Side-chain changes in a minibinder against a fibrinogen C-terminal domain

The target is a eumetazoan fibrinogen C-terminal domain-containing protein, possibly one domain of it: MKPSLSPSFLAYCDMVTNGGGWTIFQRRLDGSVDFYRGWHDYKQGFGNENGEYWLGLDRIHAMTSKGNFRLRIDLEDFEGNARYAEYDSFSVSDEADKYRLSIGKYSGTARDCLTSHNKMAFSTNDRDNDVYSKSCAVMYKGAWWYSSCHSSNLNGLYLRGNTSQYGTGVTWSCFKGLYYSLKISEMKIRPD

The starting design is a 64-residue minibinder: MLTSKDFDNVYIQWAPKGSNIAEIDDVPASYFPKDDEEFTKEVVKKIIEKLYPKYRVIWIALLR

Backbone model:
């Protein structure tokens, strides 16, 4: 019996972007899947690899703890404008350390709205691990490595463009601000 | 020189040719029978693609 084996799982593979070989662990495109979920769901994964999904923090940890992975984030608004961010290393810690984010050096066209979250714990609507006095996950209707609270919220509500709901949408503040919910978000990793 | 005996498991992303739905598998290094050759990503990829020609290997990580 091999004690370190984990169950196999499916993921969408981006074979086109920048030479391909990317494993997608987060995808937003149409609002078909509810991303306002608790700790159990973010731990285990949810959605459909053919559409919108979150791979699961245990799976992300398992992959990124065993090698050096590059992170890429692809973003698109409803007007056809696309931007990307890359980080030359990416990992999340185990559940005991609350899936803490570690990222490397930024490059890209989206501007850097993730480095301010570096070394933050993951929070969900039922598990507040942020550095603010109240739950950022509840306030901003998402799940993320919140500080007090966020410059990005890609697991936010799928509000389809301009919205009066401050910071609760699928947001990358450096790209379209906190009053705009993006059409496309893909978070993906590849061995470096 | 590291052989298959020097590794615990192999992490593989692979998919049927023509599909973007990939499978991620974590298999014992002992599934790869050669213990008298250098155990590299390239060797493991060739073995897998020979055994499963309908698949493409996207990446491999060798884990100790």
């Amino acid at each position: 019996m091999k004690p370190s084996l984990s169950p196999s799982f499916l993921a969408y593979c981006d074979m086109v972007t920048n030479g391909g070989g990317w494993t997608i662990f987060q995808r937003r495109l149409d609002g078909s899947v509810d991303f306002y979920r608790g700790w159990h769901d973010y731990k285990q994964g949810f959605g459909n690899e053919n559409g919108e999904y979150w791979l699961g923090l245990d799976r992300i940890h398992a992959m990124t703890s065993k090698g050096n992975f590059r992170l890429r984030i692809d973003l698109e608004d409803f007007e056809g404008n696309a931007r990307y961010a890359e980080y030359d290393s990416f990992s999340v810690s185990d559940e005991a350390d609350k899936y803490r984010l570690s990222i490397g050096k930024y490059s890209g066209t989206a501007r850097d709205c993730l480095t301010s979250h570096n070394k933050m714990a993951f929070s969900t609507n039922d598990r507040d691990n942020d550095v603010y006095s109240k739950s950022c996950a509840v306030m901003y209707k998402g799940a993320w490595w919140y500080s007090s609270c966020h410059s990005s919220n890609l697991n936010g509500l799928y509000l389809r463009g301009n919205t009066s709901q401050y910071g609760t949408g699928v947001t990358w503040s450096c790209f379209k601000g906190l009053y705009y919910s993006l059409k496309i978000s893909e978070m993906k990793i590849r061995p470096d | 020189m590291l052989t298959s005996k020097d590794f615990d498991n192999v992490y593989i992303q692979w998919a049927p040719k023509g599909s973007n739905i990939a499978e991620i598998d974590d298999v014992p290094a002992s599934y790869f029978p050669k213990d008298d050759e250098e155990f590299t990503k390239e060797v493991v990829k060739k073995i897998i693609e020979k055994l499963y020609p309908k698949y493409r290997v996207i990446w491999i990580a060798l884990l100790r």

The site spans several target strands, a helix and the N-terminal loop. The binder's second strand pairs with a target strand: binder I24 and A22 form backbone hydrogen bonds with target F9 and A11, and binder N20, in the adjoining loop, continues the pairing with target C13. The binder's first and third strands lay side chains on a largely nonpolar surface that includes target M15, M63, F69 and P191. Binder N9, D26 and P28 gather around L5 in the target's N-terminal loop.

All structures and binding changes described here are computational predictions, not laboratory observations. Each variant is made from, and compared with, the working design, meaning the best one so far.

The first variant, D25->A with W59->F, is predicted to destabilize the complex. Binder D25 only grazes target S8, whereas W59, on the third strand, hydrogen-bonds to target T23 and rests against F69 and P191. Phenylalanine is smaller and lacks the ring NH, which may matter, but the variant cannot be placed reliably and neither mutation can be blamed alone. The starting design stays.

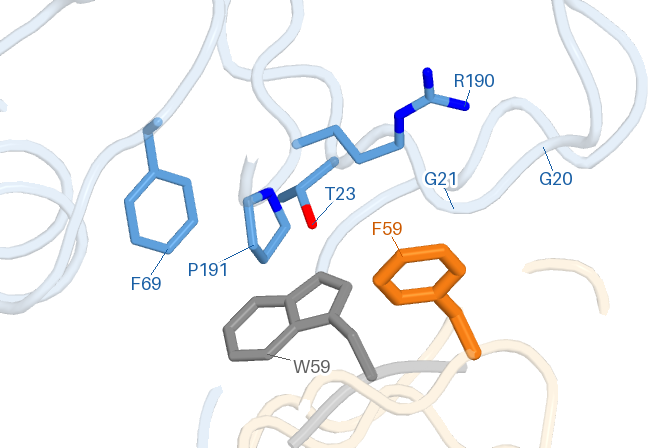
Binder W59->F near target T23, F69 and P191, with the old side chain gray, the new one orange and target residues blue. These views use one predicted model apiece and draw its polar contacts as dashes; the text counts only contacts that most of the models share.

Variant I21->Y behaves in the model as a compromised binder. On the second strand, I21 nestles among target L10, Y12, E49 and N50. No dependable structure emerges for the tyrosine variant; perhaps its long ring fits poorly where a compact aliphatic group sits.

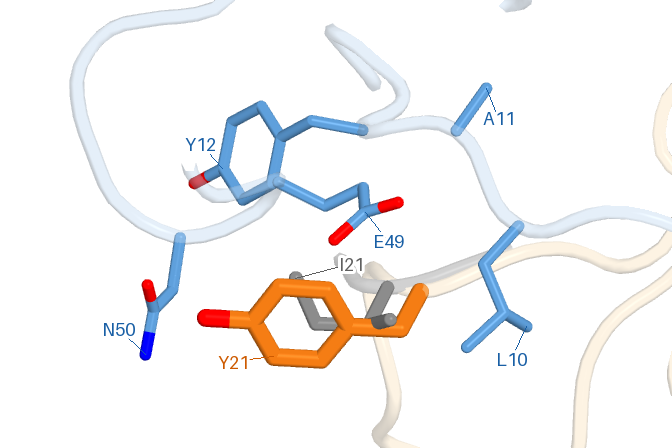
Binder I21->Y with target L10, Y12, E49 and N50.

Combining N9->Q and A22->W greatly weakens predicted affinity. Binder N9 lies against target L5, and A22 pairs with the backbone of target A11. The variant's binding mode is uncertain. A bulky indole could disturb the strand pairing, although the glutamine may also contribute.

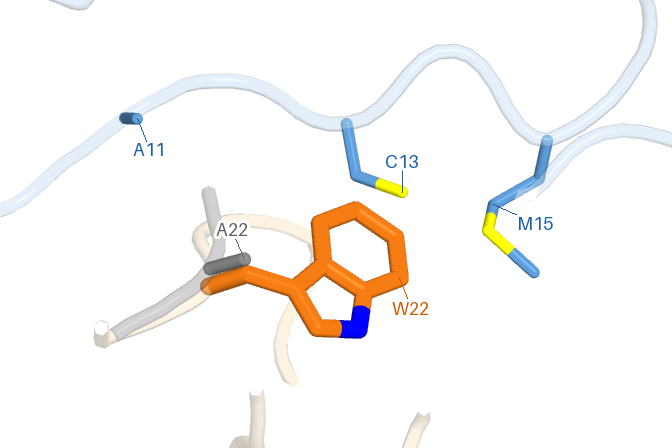
Binder A22->W with target A11, C13 and M15.

When N20->V is applied, binding is expected to weaken. Besides its backbone bond to target C13, binder N20 touches and hydrogen-bonds to target Y12. Valine has no polar side-chain group, and its branching may suit this loop poorly, though there is no trustworthy pose to confirm either idea.

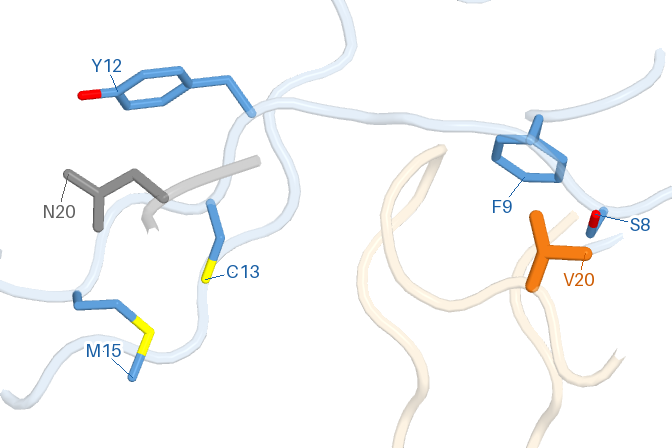
Binder N20->V, laid onto the earlier design's pose, with target Y12, C13 and M15.

The W14->M variant is predicted to perform better than the working design. On the first strand, W14 makes no consistent target contact, and methionine only brushes target K2. New hydrogen bonds appear elsewhere, from binder D25 to target S8, binder D26 to target S6, and binder Y52 to the backbone of target K2. The slimmer side chain may let the target's N-terminal loop settle against the binder. M14 is carried forward.

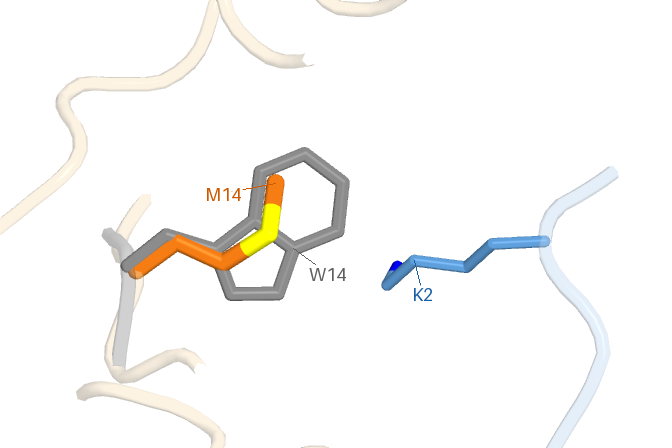
Binder W14->M with target K2.

Mutation A61->I stabilizes the modelled complex. Alanine at this third-strand position scarcely reaches target F69, while isoleucine meets K66, F69 and P191. Binder Y11 shifts from target A62 to K66, and binder W59 loses its hydrogen bond to target T23. The added nonpolar coverage plausibly outweighs that loss, and I61 joins the working design.

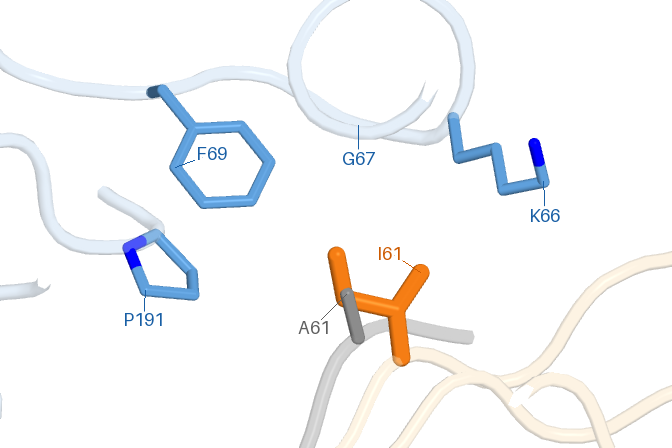
Binder A61->I with target K66, F69 and P191.

Variant L63->I is computed to be a binder roughly equivalent to the working design. Both isomers lean on target K66 from the third strand, suggesting that the position of the branch matters little here. L63 stays.

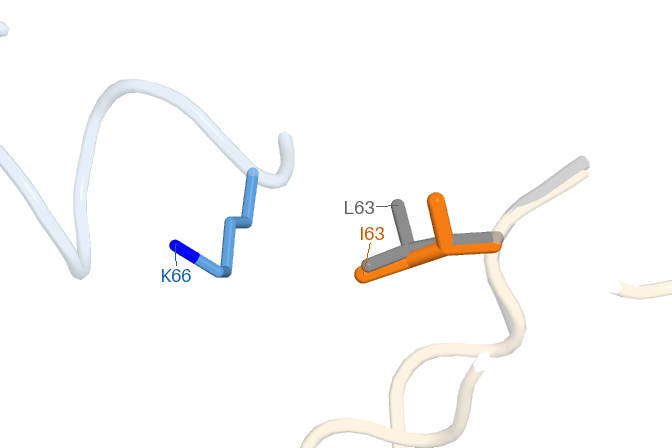
Binder L63->I with target K66.

Together, N20->L and D25->E sharply lower predicted affinity. Binder L20 keeps the backbone bond and touches target Y12, C13 and M15. Binder E25 keeps the salt bridge to target K2 but trades a hydrogen bond to S8 for one to the L5 backbone, while binder V27 and Y31 lose contact with K2. The longer acid may displace the target loop, or the asparagine may be missed, as N20->V suggests. Neither mutation is kept.

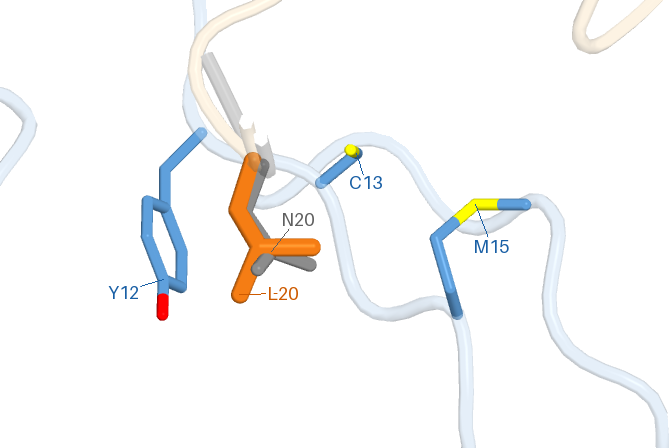
Binder N20->L with target Y12, C13 and M15.

With Y11->L and L63->V applied, binding is expected to remain about the same. Both smaller side chains draw back from the target helix, where binder Y11 meets M63 and K66 and binder L63 meets K66. Meanwhile binder I24 reaches target M63 and binder D26 forms a salt bridge with target K66, possibly compensating. The working design is unchanged.

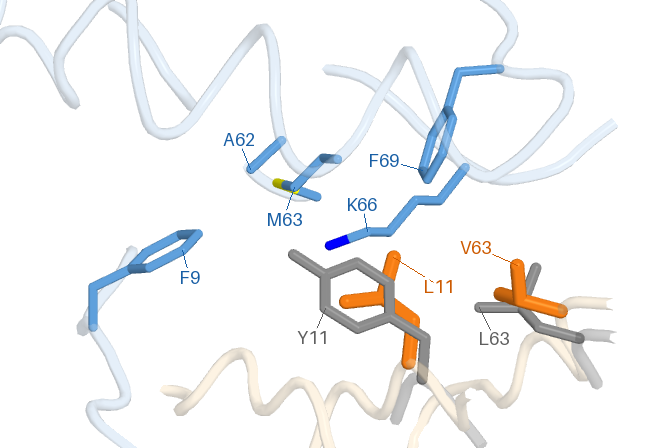
Binder Y11->L and L63->V with target M63, K66 and F69.

The D26->H variant performs worse than the working design in the prediction. Histidine preserves this second-strand position's backbone bond to target L5 and reaches K66, but lacks the aspartate's hydrogen bond to S6. Binder E23 also loses its salt bridge to target K2, and binder P28 leaves target P3. Other hydrogen bonds form, but apparently do not make up the difference.

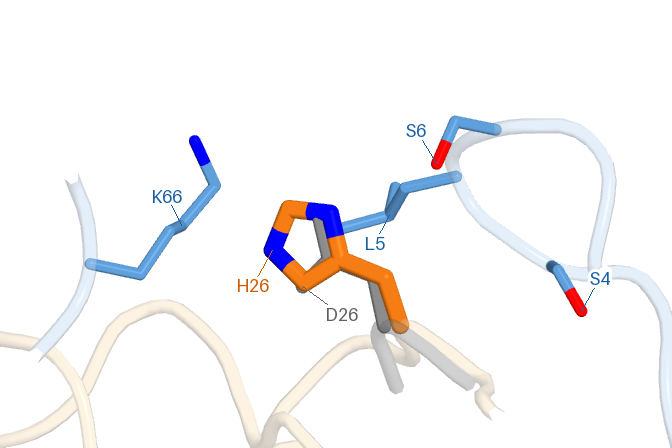
Binder D26->H with target L5, S6 and K66.

Mutation V27->S is predicted to destabilize the complex severely. Valine, on the second strand, sits against target K2, and the serine variant has no well-defined placement. Valine favors strand geometry and can cover a lysine's hydrocarbon stem, so serine may sacrifice both benefits.

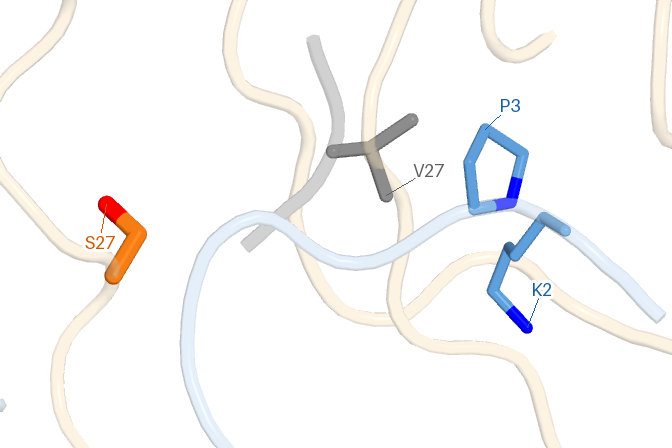
Binder V27->S, laid onto the earlier design's pose, with target K2 and P3.

Variant D8->M behaves computationally much like the working design. Either side chain at this first-strand position only skims target L5, so the added hydrophobic group seems to find little to cover. It is not retained.

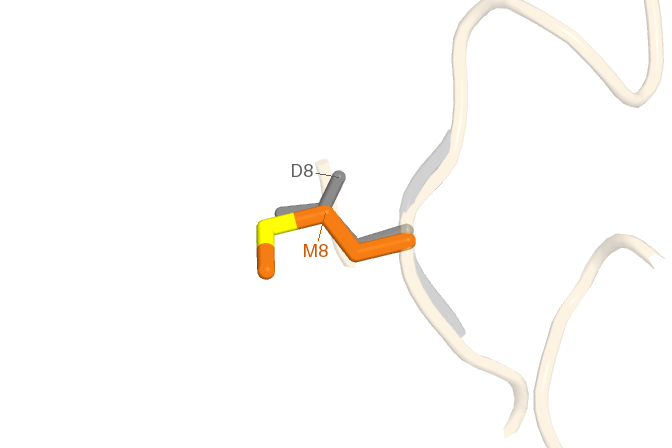
Binder D8->M, with no target residue near enough to be drawn.

Pairing A22->M with W59->Q weakens predicted affinity by a wide margin. Binder M22 keeps its backbone bond and adds contacts with target A11, C13 and T23. However, where binder W59 covers target M63, F69 and P191, glutamine reaches only P191. Lost aromatic coverage, crowding at position 22, or both could be responsible.

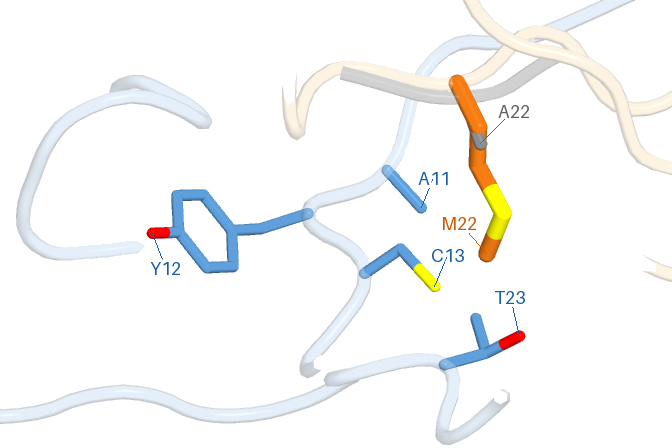
Binder A22->M with target A11, C13 and T23.

When D8->K and N9->S are applied, binding is expected to strengthen. Close contact with target L5 passes from binder position 9 to the new lysine. Binder E23 gains a hydrogen bond to target S8 and binder I24 meets target M63, while binder D25 and D26 lose their bonds to target S8 and S6. These exchanges do not clearly explain the gain or assign it to one mutation. Both are carried forward.

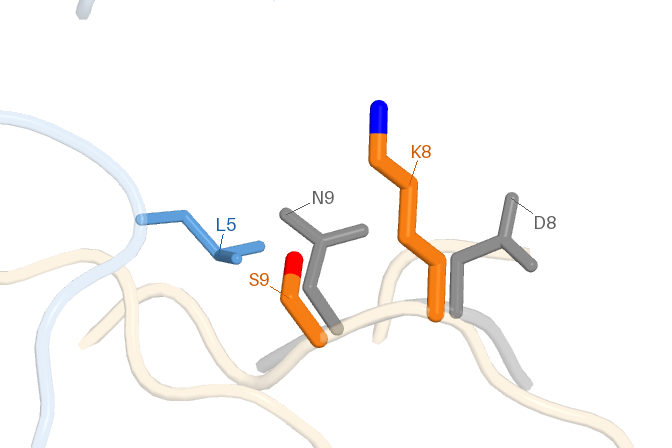
Binder D8->K and N9->S with target L5.

The variant with D26->W and R56->L is predicted to perform far worse than the working design. Binder W26 keeps the backbone bond to target L5, but its packing moves from L5 to S6 and K66. On the third strand, L56 largely gives up the arginine's contact with target M15. Either the added bulk or the shorter reach could be costly.

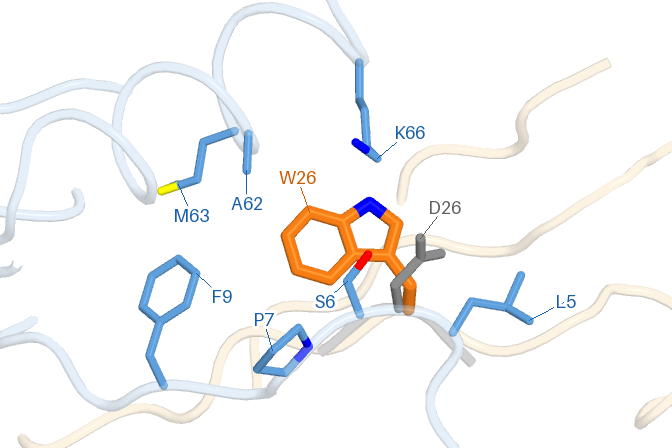
Binder D26->W with target L5, S6 and K66.

Mutation Y31->W leaves the complex's computed stability about unchanged. Both rings lie against target K2 and P3 from a binder loop, and gains and losses elsewhere appear to cancel. Y31 stays.

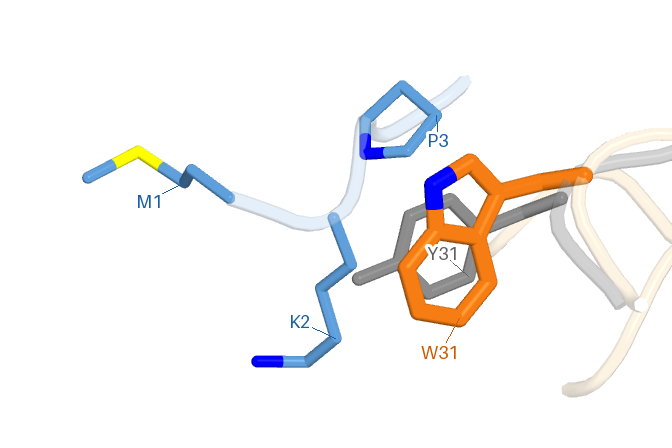
Binder Y31->W with target M1, K2 and P3.

Variant A22->Y is modelled as a severely compromised binder. Alanine pairs with the backbone of target A11, whereas tyrosine yields no reliable complex. This mutation isolates position 22 and, in line with the tryptophan and methionine variants, suggests there is little room beside the paired strands.

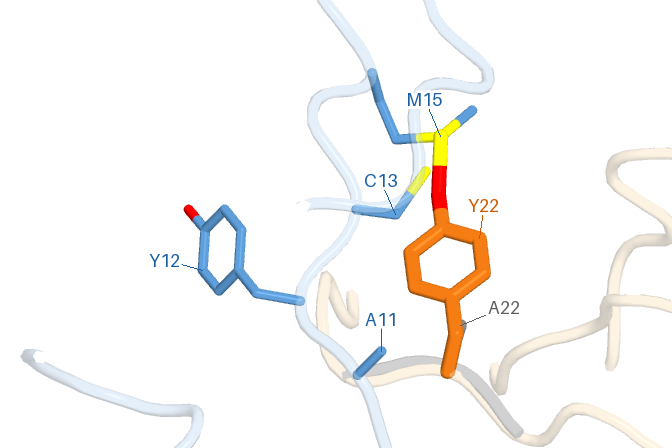
Binder A22->Y with target A11, Y12, C13 and M15.

The best design of the series carries D8->K, N9->S, W14->M and A61->I. It ranks far above the start in predicted binding, and its interface is modelled with confidence.

Its sequence is: MLTSKDFKSVYIQMAPKGSNIAEIDDVPASYFPKDDEEFTKEVVKKIIEKLYPKYRVIWIILLR

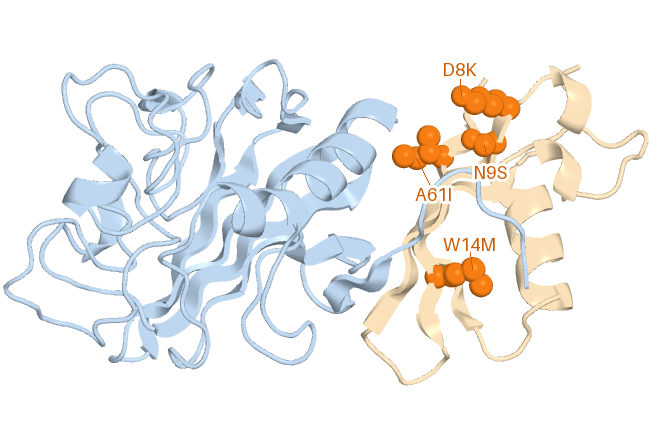
The whole final complex, with the target pale blue, the binder pale orange and side chains that differ from the start as orange spheres.

For this target, the predictions favor backbone pairing through binder positions 20, 22, 24 and 26, with asparagine at 20, a compact aliphatic group at 21 and a small residue at 22. They favor nonpolar coverage of target F69 and P191 by isoleucine at 61 and probably tryptophan at 59, though W59 is only ever changed alongside another residue. Along the target's N-terminal loop, they prefer methionine to tryptophan at binder position 14, aspartate at 26 and possibly 25, valine at 27, and the K8 and S9 pair.

Binder positions 11, 31 and 63 appear tolerant of the hydrophobic replacements tried. The changes to avoid, by these predictions, are bulk at 22, aromatic rings at 21 or 26, aliphatic side chains at 20 and a small polar residue at 27.